Editing a nanobody against a DUF2507 domain-containing protein

The target is a DUF2507 domain-containing protein from Bacillales.

Target sequence, possibly a single domain of the protein: MELKPEHAETDNGKPTEFGYALFRDHILPSVLGRHEEEILYWAGKELASEFPLFDMDEAPGFFLEAGWGSLSRESPGKREIIYVLEPDPEQVRKGRRCFSVEAGFLAGQYQKIHNRISECRPELDRKQGVVKLTLAWE

Starting nanobody, numbered sequentially rather than by an antibody scheme: ELQLVESGGGLVQAGGSLTVSCAASGFTIGDLVTGWSRQAPGKERELVAYIRESGSTNYEDTVKGRFTISRDNAKNTLYLQMNSLKPEDTAMYYCARRNFSSGGSFYWGQGTQVTVSG

The predicted pose of the binder on its target:
């Protein structure tokens, strides 16, 4: 199968950072209200089903392509994996953005890849401008 | 623009060696899974080797120990060193990049033909 010619729309056809932030930080919180965290977590799990990864090592590449930021992985424990997400530091410093989509995506991928129920909790480190994503299972 | 341009294919005797290469543009090869697939006449395309962002590699069982995937991030180029070639390795070889946005498949180039006489 040959490459498709979608590359013709490189710069002019792409959404802006402002446009993305408008959806993530303004429209979604406004629509979802107090349910934002739980609904976005569920949505992240649905994305994992729709965009399955071969293994968890693909998660950093997916995060970059999705515009979610740079994802790195600390050494895994026996019942958890700790990821560090470096998104746009302004998004973390503001404390506005809900990272439950990213968390749900990781939990959903782990469950599908390893056939083990897991959960992922995001925690903002506003001083360092990073998000700690703790993926854990029983 | 995204491009994957394979080169280095050719005719080689069984037991011989050949290296194919892939010049990538429009993305940085170290940022996503990249790899090599092949398609023999009358068969479906199969992924034979890939290299992760971390540098970790994976190989299909029938090529393990004989093929080596590598990359040169400075040249944005992917390589497949093929040793101990067999007639069964005869195929069109495609450089591949993970494609998350079109259903979890791969982008690939036009391919380079490797023919193993034996």
């Amino acid at each position: 199968m040959e490459l498709k010619p979608e590359h013709a729309e490189t710069d002019n056809g792409k959404p802006t950072e402002f446009g993305y932030a408008l959806f993530r930080d303004h429209i979604l919180p406004s629509v979802l209200g107090r349910h934002e965290e739980e609904i976005l977590y569920w949505a992240g799990k649905e994305l994992a089903s729709e965009f399955p990864l071969f293994d968890m090592d693909e998660a950093p590449g997916f995060f970059l392509e999705a515009g979610w930021g740079s994802l790195s992985r600390e050494s895994p424990g026996k019942r958890e994996i700790i990821y560090v997400l470096e998104p746009d530091p302004e998004q973390v410093r503001k404390g506005r953005r809900c990272f439950s989509v990213e968390a749900g995506f990781l939990a959903g991928q782990y469950q599908k890849i390893h056939n083990r129920i897991s959960e992922c909790r995001p925690e903002l480190d506003r001083k360092q401008g990073v998000v700690k994503l703790t993926l854990a299972w029983e | 623009e995204l491009q994957l341009v394979e080169s280095g294919g050719g005719l080689v005797q069984a037991g011989g060696s050949l290296t194919v290469s892939c010049a990538a543009s429009g993305f940085t090869i170290g940022d996503l899974v990249t790899g090599w697939s092949r398609q023999a006449p009358g068969k479906e395309r199969e992924l034979v080797a890939y290299i992760r962002e971390s540098g970790s590699t994976n190989y299909e069982d029938t090529v393990k120990g004989r093929f080596t995937i590598s990359r040169d991030n400075a040249k944005n180029t992917l390589y497949l060193q093929m040793n101990s070639l067999k007639p069964e390795d005869t195929a069109m070889y495609y450089c591949a990049r993970r494609n998350f946005s079109s259903g979890g498949s791969f982008y690939w180039g036009q391919g380079t033909q490797v023919t193993v006489s034996g």

All structures and effects on binding described here are computer predictions, not measurements.

The first mutant has phenylalanine in place of Tyr50 in the binder's CDR2 and tyrosine in place of Phe100 in CDR3, and it is predicted to bind far worse than the starting design. Tyr50 has no consistent contact with the target, whereas Phe100 lies against target Leu53, Glu58, Gly61, Phe62 and Glu65, a mostly helical patch. After the edits, the nanobody cannot be placed reliably on the target. The contacts make position 100 the likelier cause, but this pair cannot separate the two. Neither edit is kept.

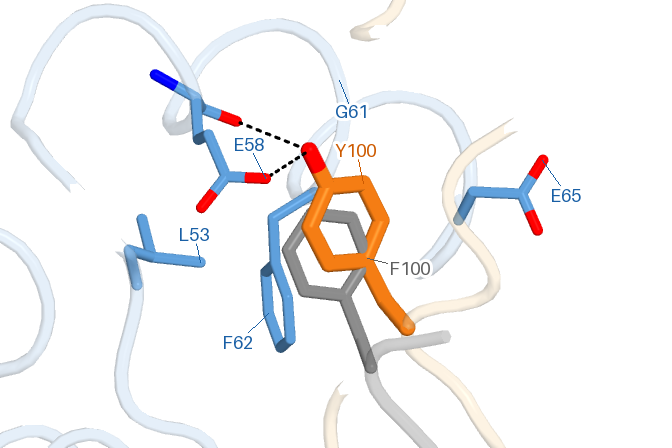
Tyrosine (orange, new) in place of binder Phe100 (gray, old), with target Leu53, Glu58, Gly61, Phe62 and Glu65 in blue. In every panel, a dashed line is a polar contact in that particular model; the text counts only contacts that most of the models share.

When you put leucine in place of Asp31 and phenylalanine in place of Leu32, both in CDR1, predicted affinity rises. Leu32 only grazes target Gly61 and Glu65, while the new ring rests properly against them. Glycine has no side chain, so it leaves an open stretch of helix surface that a flat ring can cover. Position 31 goes the other way: the aspartate leans on target Leu64, but the leucine merely brushes Leu64 and Gly61. The binder also shifts, bringing its Glu53 against target Asp57 and Glu58 and near the like charge of Asp55. The ring is a plausible source of the gain, though neither edit is tested alone. Both go forward in the best design so far.

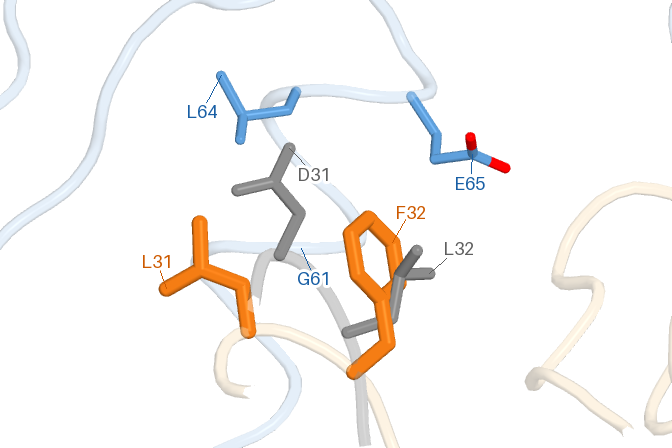
Phenylalanine in place of binder Leu32 and leucine in place of Asp31, with target Gly61, Leu64 and Glu65.

When isoleucine is modeled in place of Phe100 in CDR3, the complex is greatly destabilized relative to the best design so far. The binder moves, and of the patch that the phenylalanine covers, isoleucine keeps only target Phe62. It is still hydrophobic, but it is shorter and branches near the backbone, so the site seems to need the reach and flat face of the ring as well. Phe100 stays.

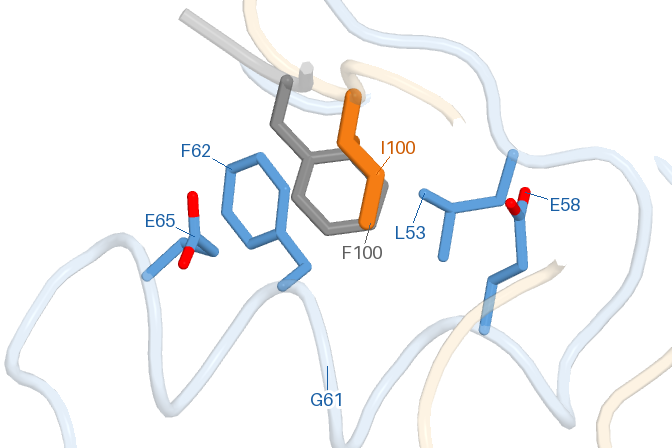
Isoleucine in place of binder Phe100, with target Leu53, Glu58, Gly61, Phe62 and Glu65.

With tyrosine in place of Phe100, this time as the only edit, the binder is expected to bind far less tightly. Tyrosine covers the same target residues and even adds a hydrogen bond to target Glu58. As the pose adjusts, binder Leu31 settles on target Leu64 and binder Arg52 on target Asp57, while binder Glu53 leaves Asp57 and the neighboring acids. These contacts do not explain so large a loss. Perhaps the hydroxyl is costly to fit into a site that suits a bare ring. Either way, tyrosine hurts in this background without any edit at position 50, and it is dropped.

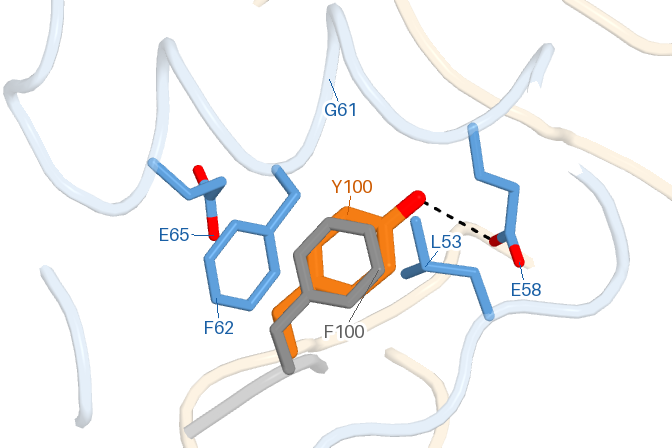
Tyrosine in place of binder Phe100, with target Leu53, Glu58, Gly61, Phe62 and Glu65.

The model suggests that serine in place of Arg98, in CDR3, leaves affinity far lower than before. The arginine hydrogen bonds to the backbone of target Pro52, lies along target Phe54 and Glu58, and forms a salt bridge with that glutamate. Serine has neither the length nor the charge for those jobs, which probably explains why no dependable complex emerges. Arg98 is retained.

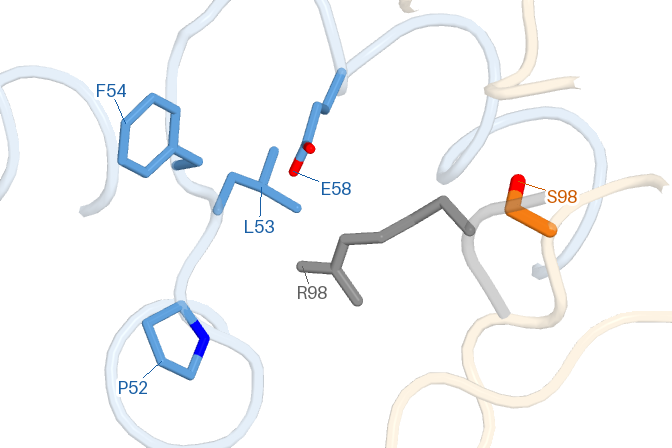
Serine in place of binder Arg98, with target Pro52, Leu53, Phe54 and Glu58.

The CDR3 mutant with arginine in place of Asn99 and threonine in place of Phe100 is predicted to bind far worse. Asn99 has no lasting target contact to lose, but Phe100 has its whole patch, and the mutant finds no clear binding position. A small, branched, polar threonine is an unlikely stand-in for the ring, although the added arginine may share the blame. Both edits are discarded.

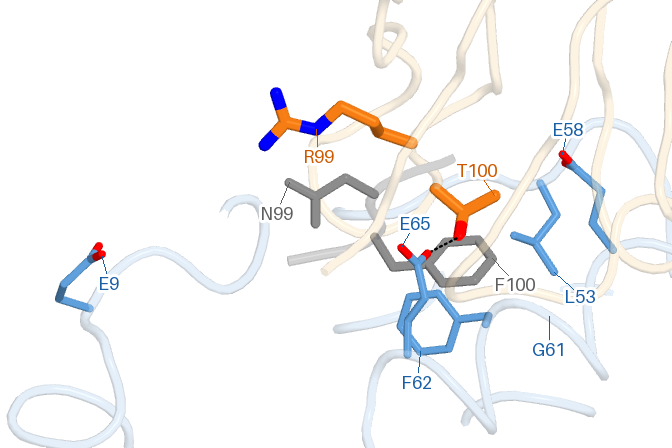
Threonine in place of binder Phe100 and arginine in place of Asn99, with target Glu9, Leu53, Glu58, Gly61, Phe62 and Glu65.

When you put serine in place of Phe100, computed affinity falls steeply. The placement on the target becomes too uncertain to read new contacts from. Serine offers almost no nonpolar surface to target Leu53 and Phe62, so the result fits the idea that the phenyl ring anchors this interface. The best design so far is unchanged.

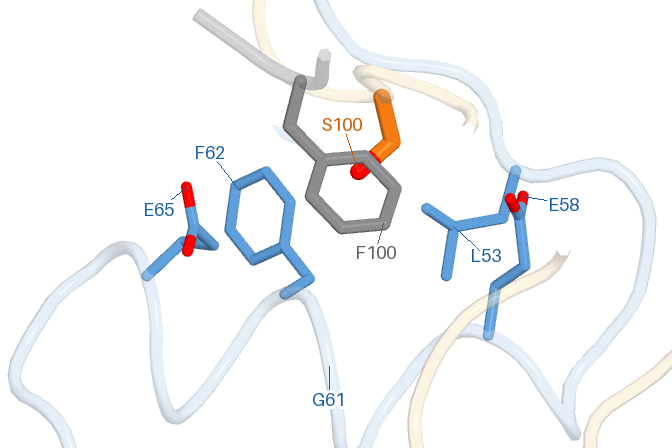
Serine in place of binder Phe100, with target Leu53, Glu58, Gly61, Phe62 and Glu65.

When aspartate is modeled in place of Glu53 in the binder's CDR2, the complex is destabilized. The glutamate is a compromise: it rests against target Asp57 and Glu58, but holds a negative charge close to target Asp55 and Glu58. Aspartate is a methylene shorter and, in the shifted pose, only skims Asp57. The close approach of like charges disappears, but so does the packing, and an acid with little to touch presumably earns nothing on this acidic surface. The edit is not kept.

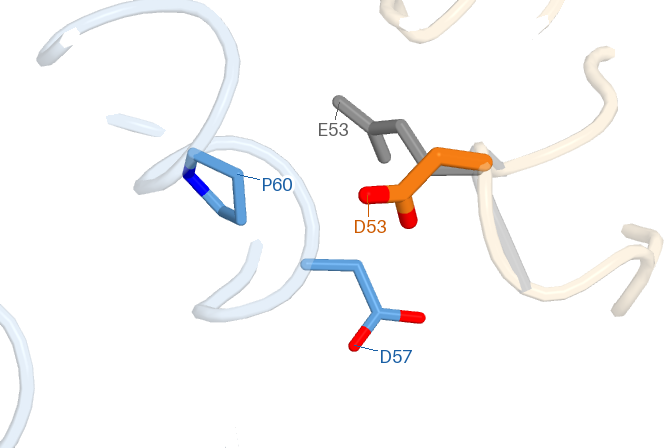
Aspartate in place of binder Glu53, with the old binder laid onto the new pose and target Asp57 and Pro60 drawn.

With lysine in place of Arg97 and phenylalanine in place of Arg98, the binder is expected to bind far less tightly. These CDR3 arginines form salt bridges with target Glu65 and Glu58, respectively, and without them no convincing arrangement of the complex appears. Lysine at least preserves the charge, whereas phenylalanine can supply neither a salt bridge nor a side-chain hydrogen bond to target Pro52. Given the serine result, losing Arg98 could be enough, so the effect of lysine remains unknown. Both arginines stay.

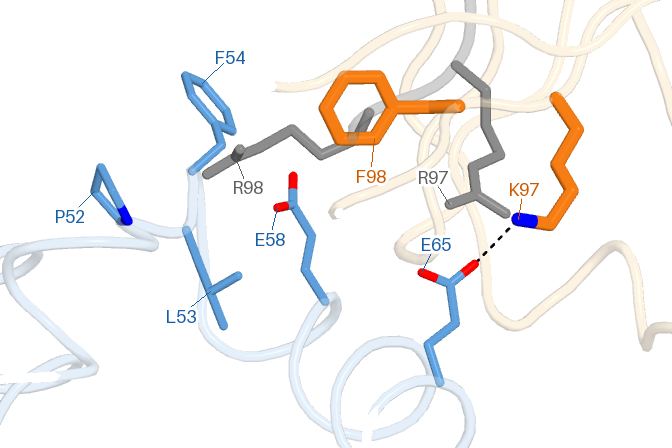
Phenylalanine in place of binder Arg98 and lysine in place of Arg97, with target Pro52, Leu53, Phe54, Glu58 and Glu65.

The model suggests that arginine in place of Phe32, in CDR1, leaves affinity lower than before. The ring's packing against target Gly61 and Glu65 gives way to a salt bridge with Glu65, but binder Arg97 loses its own bridge to that residue. The binder also moves so that its Ser102 and Gly103 hydrogen bond to target Glu50. It looks as though the new arginine just takes over an existing partner, and the extra hydrogen bonds do not repay the lost ring. Phe32 remains.

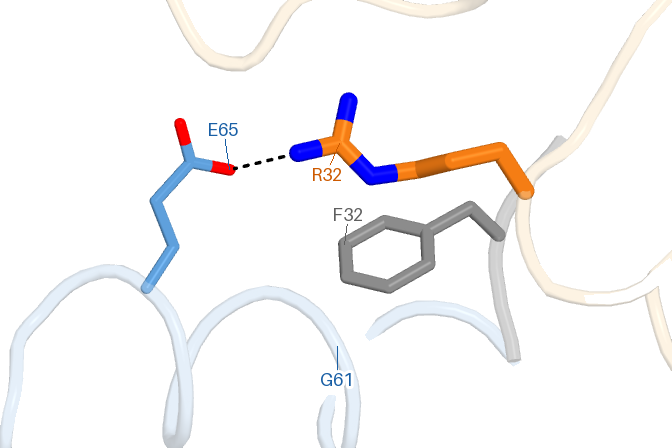
Arginine in place of binder Phe32, with target Gly61 and Glu65.

The mutant with serine in place of Gly30 in CDR1 and glutamate in place of Asn58 in CDR2 is predicted to bind better. Neither position touches the target consistently, before or after, so direct contacts do not explain the gain. The pose does shift, and replacing a flexible glycine might steady CDR1, but that is a guess and neither edit can be credited alone. Both join the best design so far.

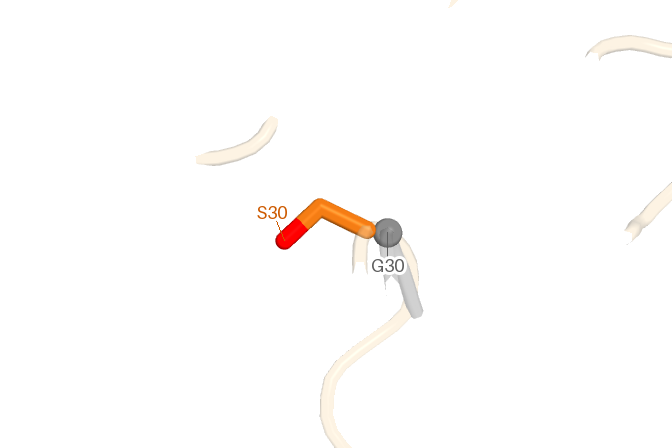
Serine in place of binder Gly30, with no target residue near enough to draw.

When you put glycine in place of Ser54 in CDR2 and glutamine in place of Arg98 in CDR3, predicted affinity drops sharply. Binder Ser54 has only a glancing contact with target Asp57, while Arg98 ties the target loop at Pro52 and Phe54 to the helix at Glu58. The mutant has no well-defined position on the target. Glutamine can donate hydrogen bonds, but it is shorter than arginine and neutral, which makes it the main suspect, though glycine could also loosen CDR2. Neither is carried forward.

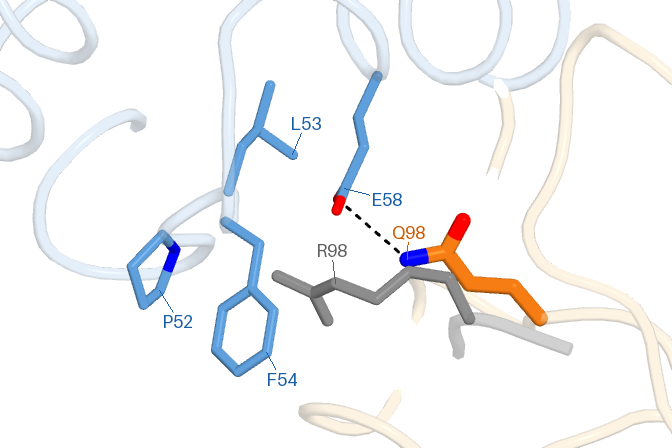
Glutamine in place of binder Arg98, with target Pro52, Leu53, Phe54 and Glu58.

When asparagine in place of Arg98 and arginine in place of Tyr107 are modeled together in CDR3, the complex is strongly destabilized. Tyr107 touches target Leu3 in the starting design but has no regular partner in the best design so far. Again the mutant cannot be placed with any certainty. The loop's net charge is unchanged, which suggests that a positive charge elsewhere cannot replace one that reaches target Glu58. The pair is set aside.

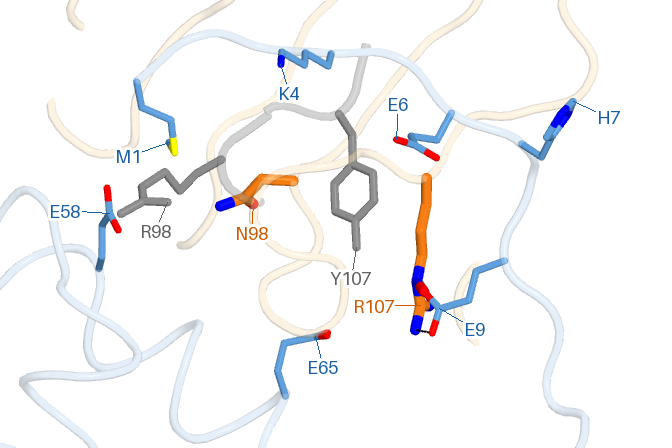
Asparagine in place of binder Arg98 and arginine in place of Tyr107, with target residues including Glu6, Glu9, Glu58 and Glu65.

With tryptophan in place of Glu53 in CDR2, the binder is expected to bind far less tightly. The like-charge pairing is gone, the indole lies against target Asp57, Pro60 and Arg73, and binder Ser54 gains hydrogen bonds to Asp57. All of that sounds favorable, so the contacts alone do not account for the result. The binder does move, and making room for such a bulky group may strain the fit elsewhere. Tryptophan is rejected.

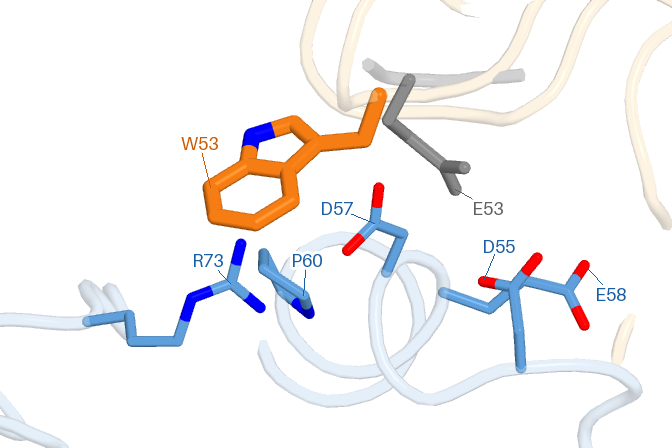
Tryptophan in place of binder Glu53, with target Asp55, Asp57, Glu58, Pro60 and Arg73.

The model suggests that proline in place of Glu53 leaves affinity higher than before. The pose shifts, and proline keeps the packing against target Asp57 while removing the negative charge beside target Asp55 and Glu58. A reading that also fits aspartate and tryptophan is that this spot prefers a compact, neutral residue that still reaches Asp57. Proline may stiffen CDR2 as well. This edit is kept.

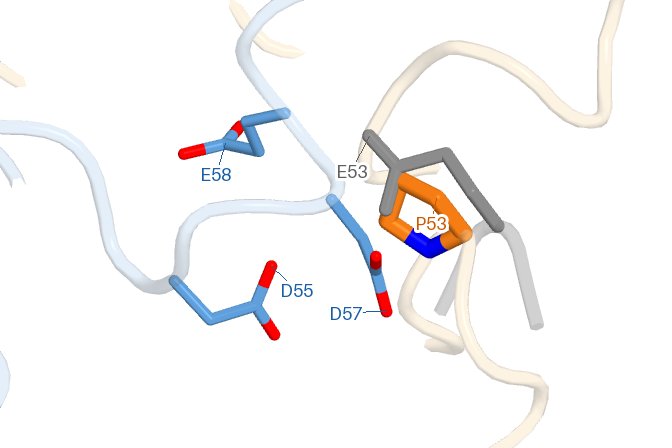
Proline in place of binder Glu53, with target Asp55, Asp57 and Glu58.

That mutant is the best design overall, and it is predicted to bind far better than the start, with a confidently modeled interface. It carries serine in place of Gly30, leucine in place of Asp31, phenylalanine in place of Leu32, proline in place of Glu53 and glutamate in place of Asn58.

Final sequence: ELQLVESGGGLVQAGGSLTVSCAASGFTISLFVTGWSRQAPGKERELVAYIRPSGSTEYEDTVKGRFTISRDNAKNTLYLQMNSLKPEDTAMYYCARRNFSSGGSFYWGQGTQVTVSG

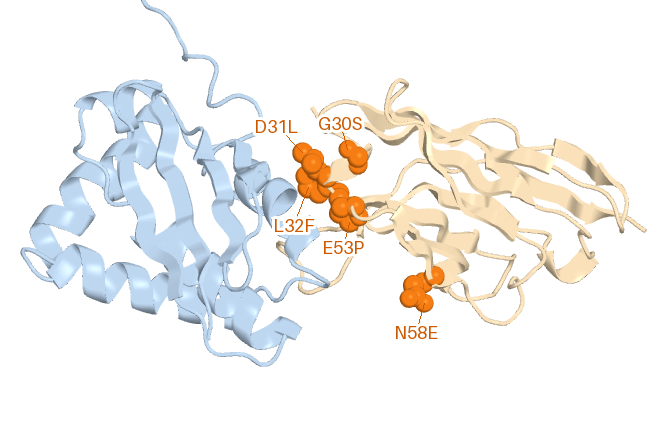
The whole final complex, with the target pale blue, the binder pale orange and the side chains that differ from the start as orange spheres.

For this target, the predictions favor aromatic packing and well-placed positive charges along the acidic stretch from target Pro52 to Glu65. The binder's CDR3 carries the core. Position 100 wants phenylalanine against target Leu53, Gly61, Phe62 and the flanking glutamates, and position 98 wants arginine to reach target Pro52, Phe54 and Glu58. Around these, the predictions favor phenylalanine at binder position 32, over target Gly61 and Glu65, and a compact, neutral proline at 53, against target Asp57. In the final model, binder Arg97 and Arg52 form salt bridges with target Glu65 and Asp55, respectively, and binder Val33 rests on target Phe54 and Glu58, although no mutant isolates their contributions.

The predictions argue against replacing binder Phe100, even with tyrosine, and against giving up Arg98. They also disfavor an acidic or very bulky residue at binder position 53, and an arginine at 32 that appears to compete for target Glu65. Be wary of judging an edit by its new hydrogen bonds, since several mutants here gain them and are still predicted to bind less well.